Designing an antibody against a peptidyl carrier protein

How can an antibody cover a surface that mixes oily side chains with charged ones? The site on this peptidyl carrier protein from Burkholderiales places phenylalanine, leucine and isoleucine among aspartates and an arginine. A binder must shield the former from water without leaving the latter buried and unpaired.

The target sequence: MQRANAIVDRLTEFIGCSFLEKDDGELTADTPLLELNILDSASLFDVVDFVRNEWRVHIPANEIHPGNFASISQLDHLINRLLQHEASK

The starting antibody Fv: VH: QVQLVESGPEMRKPGESLKISCKTSGYRFTKYWIAWVRQLPGKGLQWMGIINPGNSDTRYHPSVQGHVTMSTDSSLTTAYLQWSSLKASDTGIYYCARNAGPTFEYILFESWGQGTLVTVSS VL: DIQLTQSPDSLAVSLGERATINCKSSQSLLDDDDEFNGFAWYQHKSGQPPKLLFFWASWRASGVSDRFSGSGSGTDFTLTIDNLQAEDVALYYCQHGLGSPANFGQGTKLEIK

Predicted complex (target, then binder):
């Protein structure tokens, strides 16, 4: 079903509303957030806080690097991996 | 586009007052703390303090506590640094910077003003 | 207060060679939740504001050349500049970002040999 990825939908809404103007064009799960300067140091703090509040996921410092924040798809993968890790404890 | 534009160079004598400004644009003024960082002649960068534009919470480095005052004007989206009585040792370059972190407990400066040269001499 | 000590105070390096600058913190720069490493590197050229090079120890800021790298953990941090170019002549500062006062290191002057 097309509603299978609620994390992508929530991240797209948050990033779009928080860091883009209404007419900045489309934001997709593969948009290169760092290369396009959509995320800078200040917005990265906001993203980490959003992830913690929305899914109760604390991203460890060794996971806070460009590879995990390059796109909404990469953030989704990270969040799912961290949620799965918590469930298996 | 985030911009911080500081007021122009100033020349003063010891004992005179001075207020310099840092006009911001391109973001919500009250969301981020504003810091002041100086470089005195022959010295490195020194963090002077930081202010929350939303509630005026202000933290000063001990070396400038009581000597300078930081303030903001939300209607002008402007931060200020002021002295009631300048000393010759205040000569230096003064930068404003926007703090990227959510509070003063997470300090990081990616956006800076261009610097204000303050010269204090007899 | 957290103290930062850079080494060396100055260095001269030939064009095309590698420059290495070290910074040591008096205590760990991970925050209480282990989410952020509160360590940054800045470049400061005369007549310009400081420029952020790396934050969270190793995260490269926008517009910073691949010739630069930041590394380190705990209390020991390193900035490396490969293939040194003339435009790299500057003062370099480390900074901690965990609380007030947010002290800078004393600075390192980099020159061409």

All structures and effects described here are computed predictions of the binding interface, not measurements. Numbering runs sequentially along each chain. Antibody residues are marked VH or VL, and unmarked ones belong to the target. Each design modifies the template, the best design so far, and is compared with it.

What happens with VH P102M + VL E35L? VH Pro102 in CDR-H3 rests against Phe45, while VL Glu35 in CDR-L1 forms a salt bridge with Arg52 and a hydrogen bond with His58. Predicted affinity is much lower, and no reliable binding pose emerges. Leucine cannot make those polar bonds and methionine lacks proline's rigidity, so either mutation could be responsible.

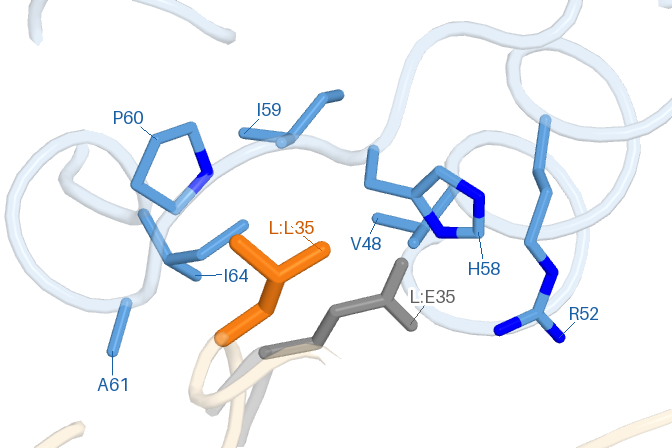
VL E35L near Arg52 and His58, with the old side chain gray, the new one orange and target residues blue, as in the other close-ups. Throughout, dashed lines are the polar contacts of just the one model drawn; a bond that most other predictions lack is treated as absent in the text.

How does VH G101K fare? VH Gly101 in CDR-H3 only grazes Phe45. Predicted affinity decreases. The lysine lies against Phe45, but neighbouring VH Pro102 loses its hold on that ring, suggesting that a side chain here displaces a useful contact.

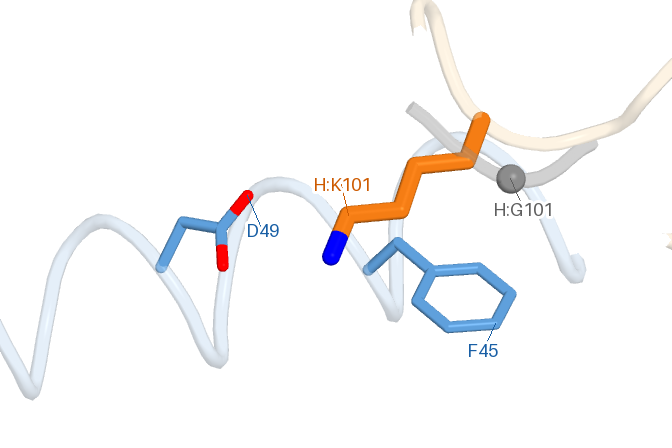
VH G101K with Phe45 and Asp49.

What does VL D32S do? VL Asp32 in CDR-L1 has no lasting contact with the target. Predicted affinity is essentially unchanged. Serine makes no steady contact either, so this charge seems to matter little. The starting design remains the template.

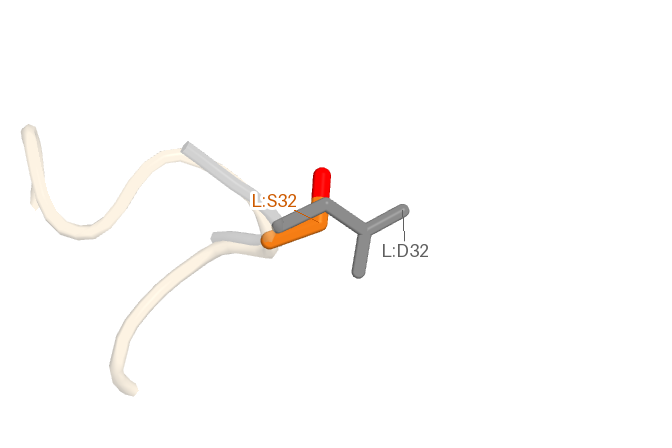
VL D32S, with no target residue near enough to draw.

What about VH Y32R? VH Tyr32 in CDR-H1 sits against Ala42. Predicted affinity increases, and this design becomes the template. Arginine hydrogen-bonds to the backbone of Ala42 and forms a salt bridge with Asp46. Its long, positively charged side chain probably suits this acidic edge better than an aromatic ring does.

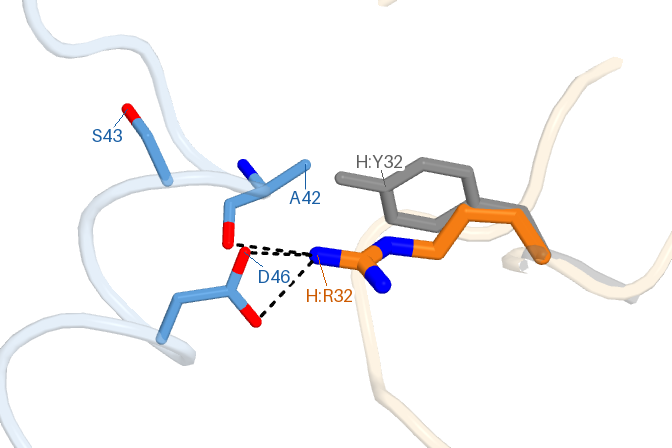
VH Y32R with Ala42, Ser43 and Asp46.

How does VH G101K behave on the new template? VH Gly101 again makes only glancing contact with Phe45. This time predicted affinity decreases sharply. As before, lysine meets Phe45 while VH Pro102 lets go of it, though the contacts do not explain the larger penalty.

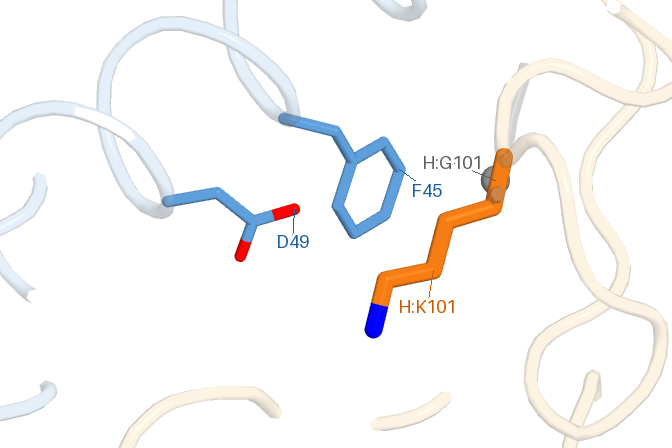
VH G101K on the new template, with Phe45 and Asp49.

What follows from VL E35D? VL Glu35 pairs with Arg52 and His58, and aspartate carries the same charge on a shorter arm. Predicted affinity is far lower, with no dependable pose. Charge alone appears insufficient, and the carboxylate probably needs glutamate's reach.

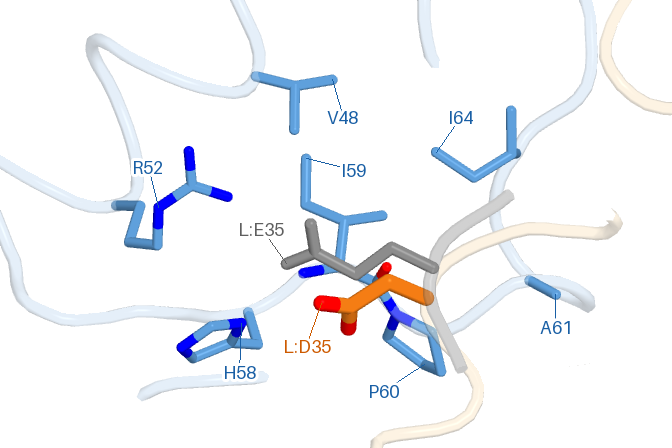
VL E35D with Arg52, His58 and nearby residues.

What is the effect of VH G101N + VL F36R? VH Gly101 brushes Phe45, and VL Phe36 in CDR-L1 nestles against Phe45, Val48 and Ile64. Predicted affinity decreases greatly, and the complex cannot be modelled with confidence. Arginine would bring a charge into a hydrophobic patch and asparagine might crowd CDR-H3, but their effects cannot be separated.

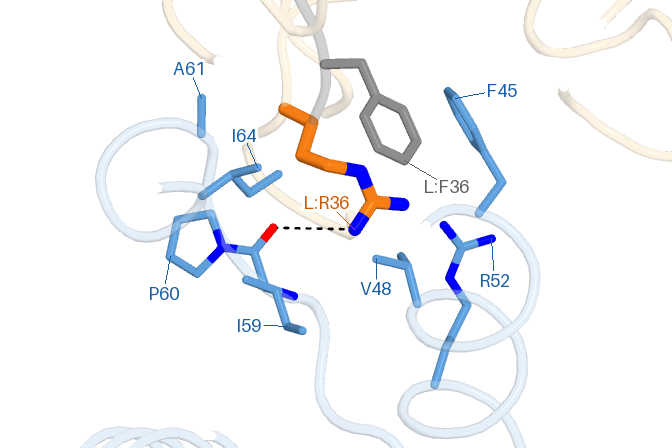
VL F36R with Phe45, Val48, Arg52 and Ile64.

Where does VH R32K + VH A100E lead? VH Arg32 bonds with Ala42 and Asp46, while VH Ala100 in CDR-H3 touches Ser41, Ala42 and Phe45. Predicted affinity stays about level, and the template is kept. Lysine merely skims Ala42, whereas glutamate hydrogen-bonds to Ser41 and contacts Ser41 and Ala42. VH Glu110 loses its bond to the Ser41 backbone but also its unfavourable closeness to Asp40, and VL Ser62 loses its bond to Asn37. Gains and losses may cancel.

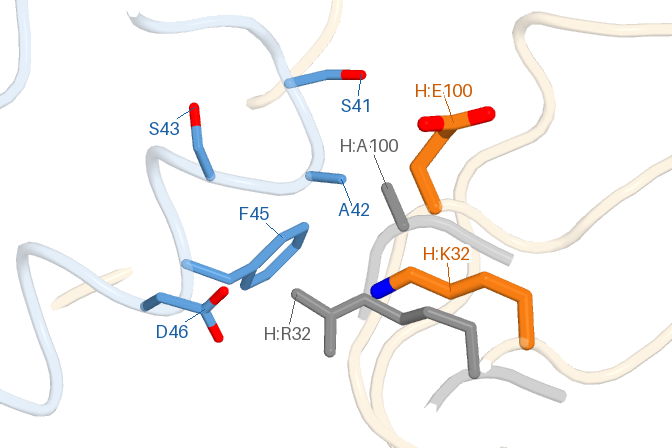
VH R32K + VH A100E with Ser41, Ala42, Phe45 and Asp46.

How about VH P102K + VL L30F? VH Pro102 leans on Phe45, and VL Leu30 in CDR-L1 scarcely reaches Ala61. Predicted affinity is much lower, and the pose is uncertain. Both designs that replace this proline fare badly, which suggests its ring is useful, but each carries a second mutation that could be the cause.

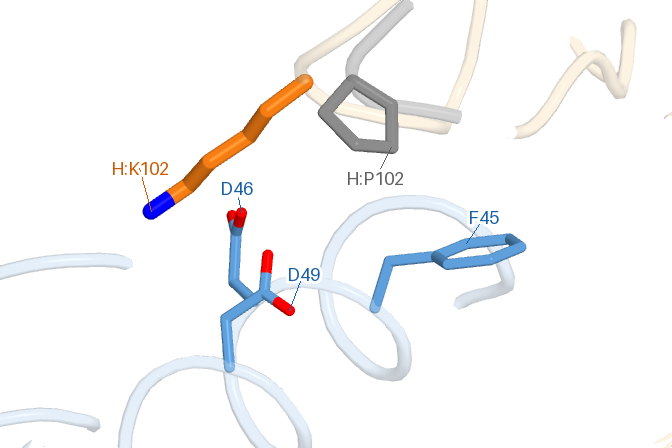
VH P102K with Phe45, Asp46 and Asp49.

What does VL F36T bring? VL Phe36 covers the patch formed by Phe45, Val48 and Ile64. Predicted affinity decreases steeply, leaving no trustworthy pose. This mutation stands alone, so the loss can be traced to this position. Threonine, like arginine earlier, probably cannot replace a broad nonpolar ring.

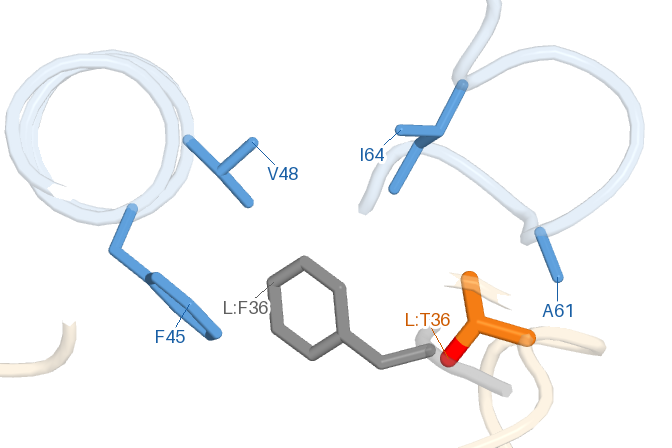
VL F36T laid onto the template's pose, with Phe45, Val48, Ala61 and Ile64.

What happens with VL F55T? VL Phe55 is a framework residue lying against Ser41 and Leu44. Predicted affinity is far lower, and no convincing pose is found. The smaller, more polar threonine likely leaves Leu44 poorly covered.

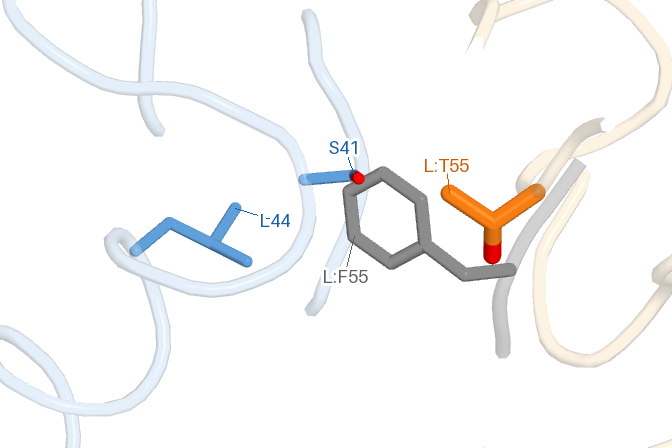
VL F55T with Ser41 and Leu44.

And with VL F55R? Here the same ring against Ser41 and Leu44 gives way to a long, charged side chain. Again predicted affinity decreases greatly and the pose is unresolved. Since neither a small nor a large polar residue serves, the position seems to need hydrophobic bulk, even with the acidic Asp40 nearby.

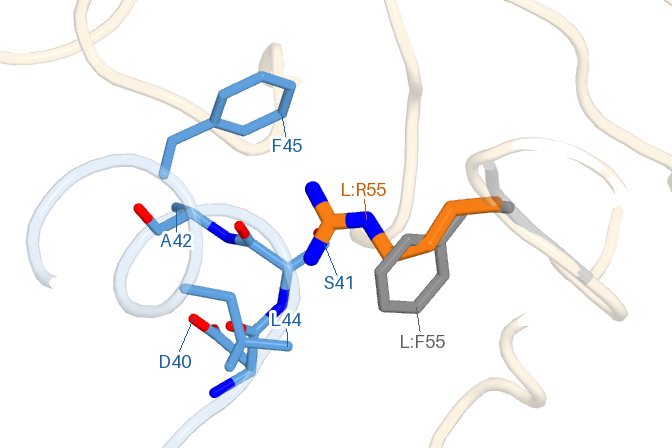
VL F55R laid onto the template's pose, with Asp40, Ser41 and Leu44.

How does VL N37G turn out? VL Asn37 in CDR-L1 has only marginal contact with Ala61. Predicted affinity is much lower. Glycine makes no steady target contact, but so small a change in contacts does not explain the result. The asparagine may help shape the loop that carries VL Glu35 and VL Phe36.

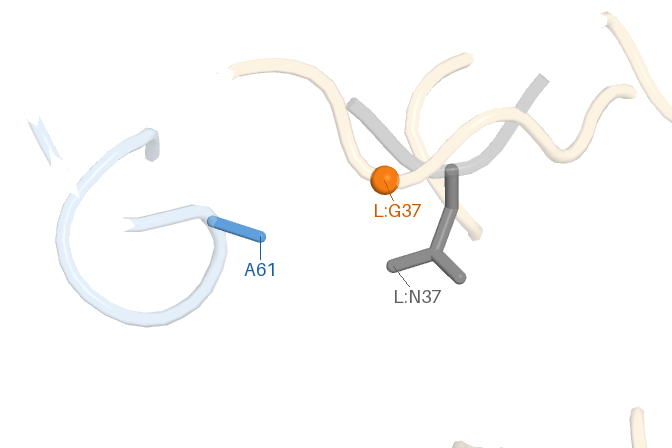
VL N37G with Ala61.

What comes of VH L108I? VH Leu108 in CDR-H3 presses against Phe45, and isoleucine is its isomer. Predicted affinity decreases sharply. Isoleucine still touches Phe45, but VL Phe36 loses Phe45 and Val48, and VL Asp34 loses its backbone hydrogen bond with Ala61. Branching closer to the backbone may disturb how the two chains fit together around Phe45.

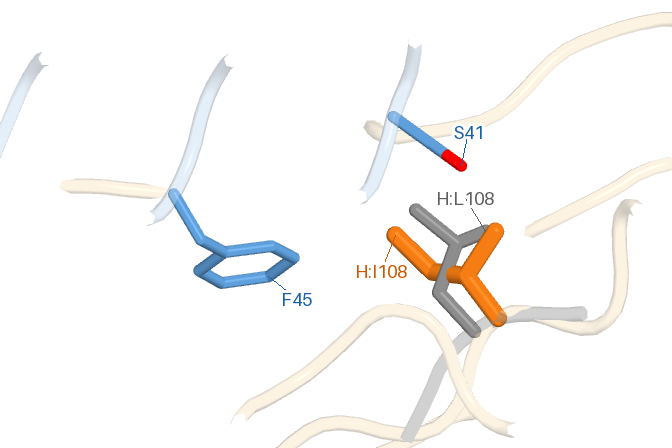
VH L108I with Ser41 and Phe45.

What about VH K31G + VH Y106W? VH Lys31 in CDR-H1 forms a salt bridge with Asp46, and VH Tyr106 in CDR-H3 contacts Phe45. Predicted affinity is far lower. Glycine gives up the salt bridge, and although tryptophan stays on Phe45, VL Phe36 loses that contact and VL Asp34 loses its bond to Ala61. The missing charge, crowding by the larger ring, or both could be to blame.

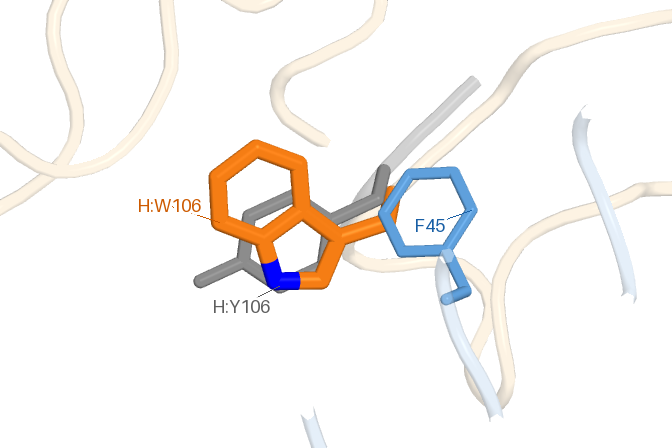
VH Y106W with Phe45.

What results from VH G101N + VH L108F? VH Gly101 lightly touches Phe45, and VH Leu108 sits against it. Predicted affinity decreases greatly, with no reliable pose. Both mutations add bulk around Phe45 and may overfill the space, though neither is tested alone.

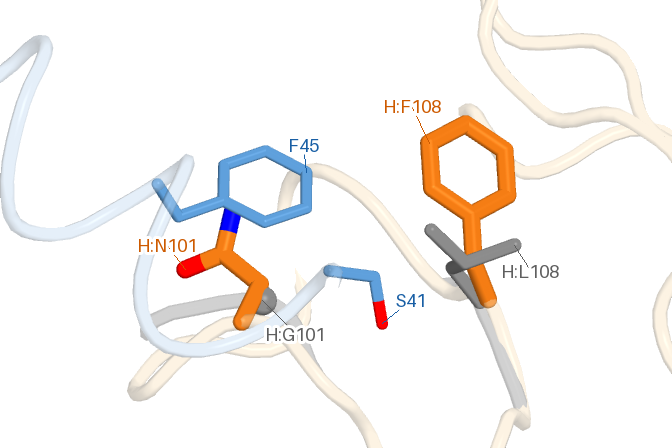
VH G101N + VH L108F laid onto the template's pose, with Ser41 and Phe45.

How does VH A100S + VL D34E fare? VH Ala100 contacts Ser41, Ala42 and Phe45, while VL Asp34 in CDR-L1 makes a backbone-to-backbone hydrogen bond with Ala61. Predicted affinity is higher, and both mutations are carried forward. Serine keeps alanine's contacts and adds a hydrogen bond to Ser41, and glutamate preserves the backbone bond. The added hydroxyl is a plausible reason, but no design isolates either mutation.

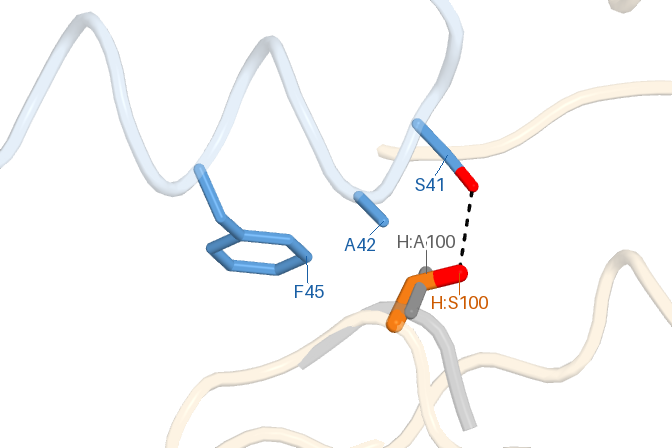
VH A100S with Ser41, Ala42 and Phe45.

Which design is best overall? It is this last one, carrying VH Y32R + VH A100S + VL D34E. Its predicted affinity is much higher than that of the starting design, and its interface is modelled with confidence.

The final sequence: VH: QVQLVESGPEMRKPGESLKISCKTSGYRFTKRWIAWVRQLPGKGLQWMGIINPGNSDTRYHPSVQGHVTMSTDSSLTTAYLQWSSLKASDTGIYYCARNSGPTFEYILFESWGQGTLVTVSS VL: DIQLTQSPDSLAVSLGERATINCKSSQSLLDDDEEFNGFAWYQHKSGQPPKLLFFWASWRASGVSDRFSGSGSGTDFTLTIDNLQAEDVALYYCQHGLGSPANFGQGTKLEIK

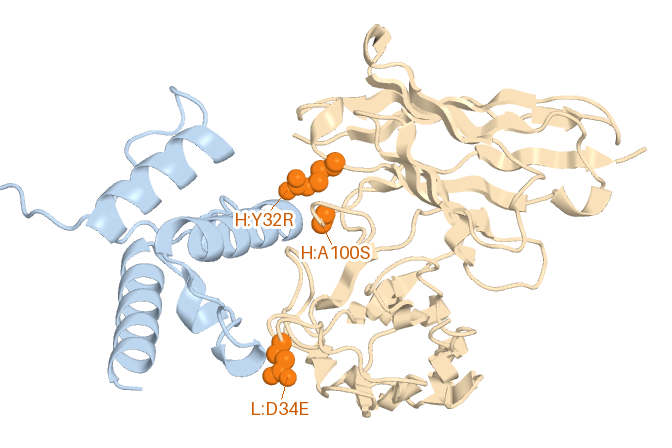
The whole final complex, with the target pale blue, the antibody pale orange and the side chains that differ from the start as orange spheres.

What does this target want from a binder? The predictions favor a closely fitted hydrophobic centre. Phe45 is surrounded by VH Pro102, VH Tyr106, VH Leu108 and VL Phe36, with a side-chain-free glycine at VH position 101. Aromatic rings at VL Phe36 and VL Phe55 cover Val48, Ile64 and Leu44. VL Trp56 and VL Trp59 extend that cover, the latter to Leu34, Pro66 and Phe69, although neither is tested by mutation.

Around the rim, the predictions favor polar partners with the right reach: VH Lys31 and VH Arg32 for Asp46, and the full length of VL Glu35 for Arg52 and His58. A small hydrogen-bonding residue such as VH Ser100 appears to suit Ser41. They disfavor polar replacements for VL Phe36 or VL Phe55, added bulk or altered branching around Phe45, a shorter acid at VL position 35, and glycine in place of VL Asn37.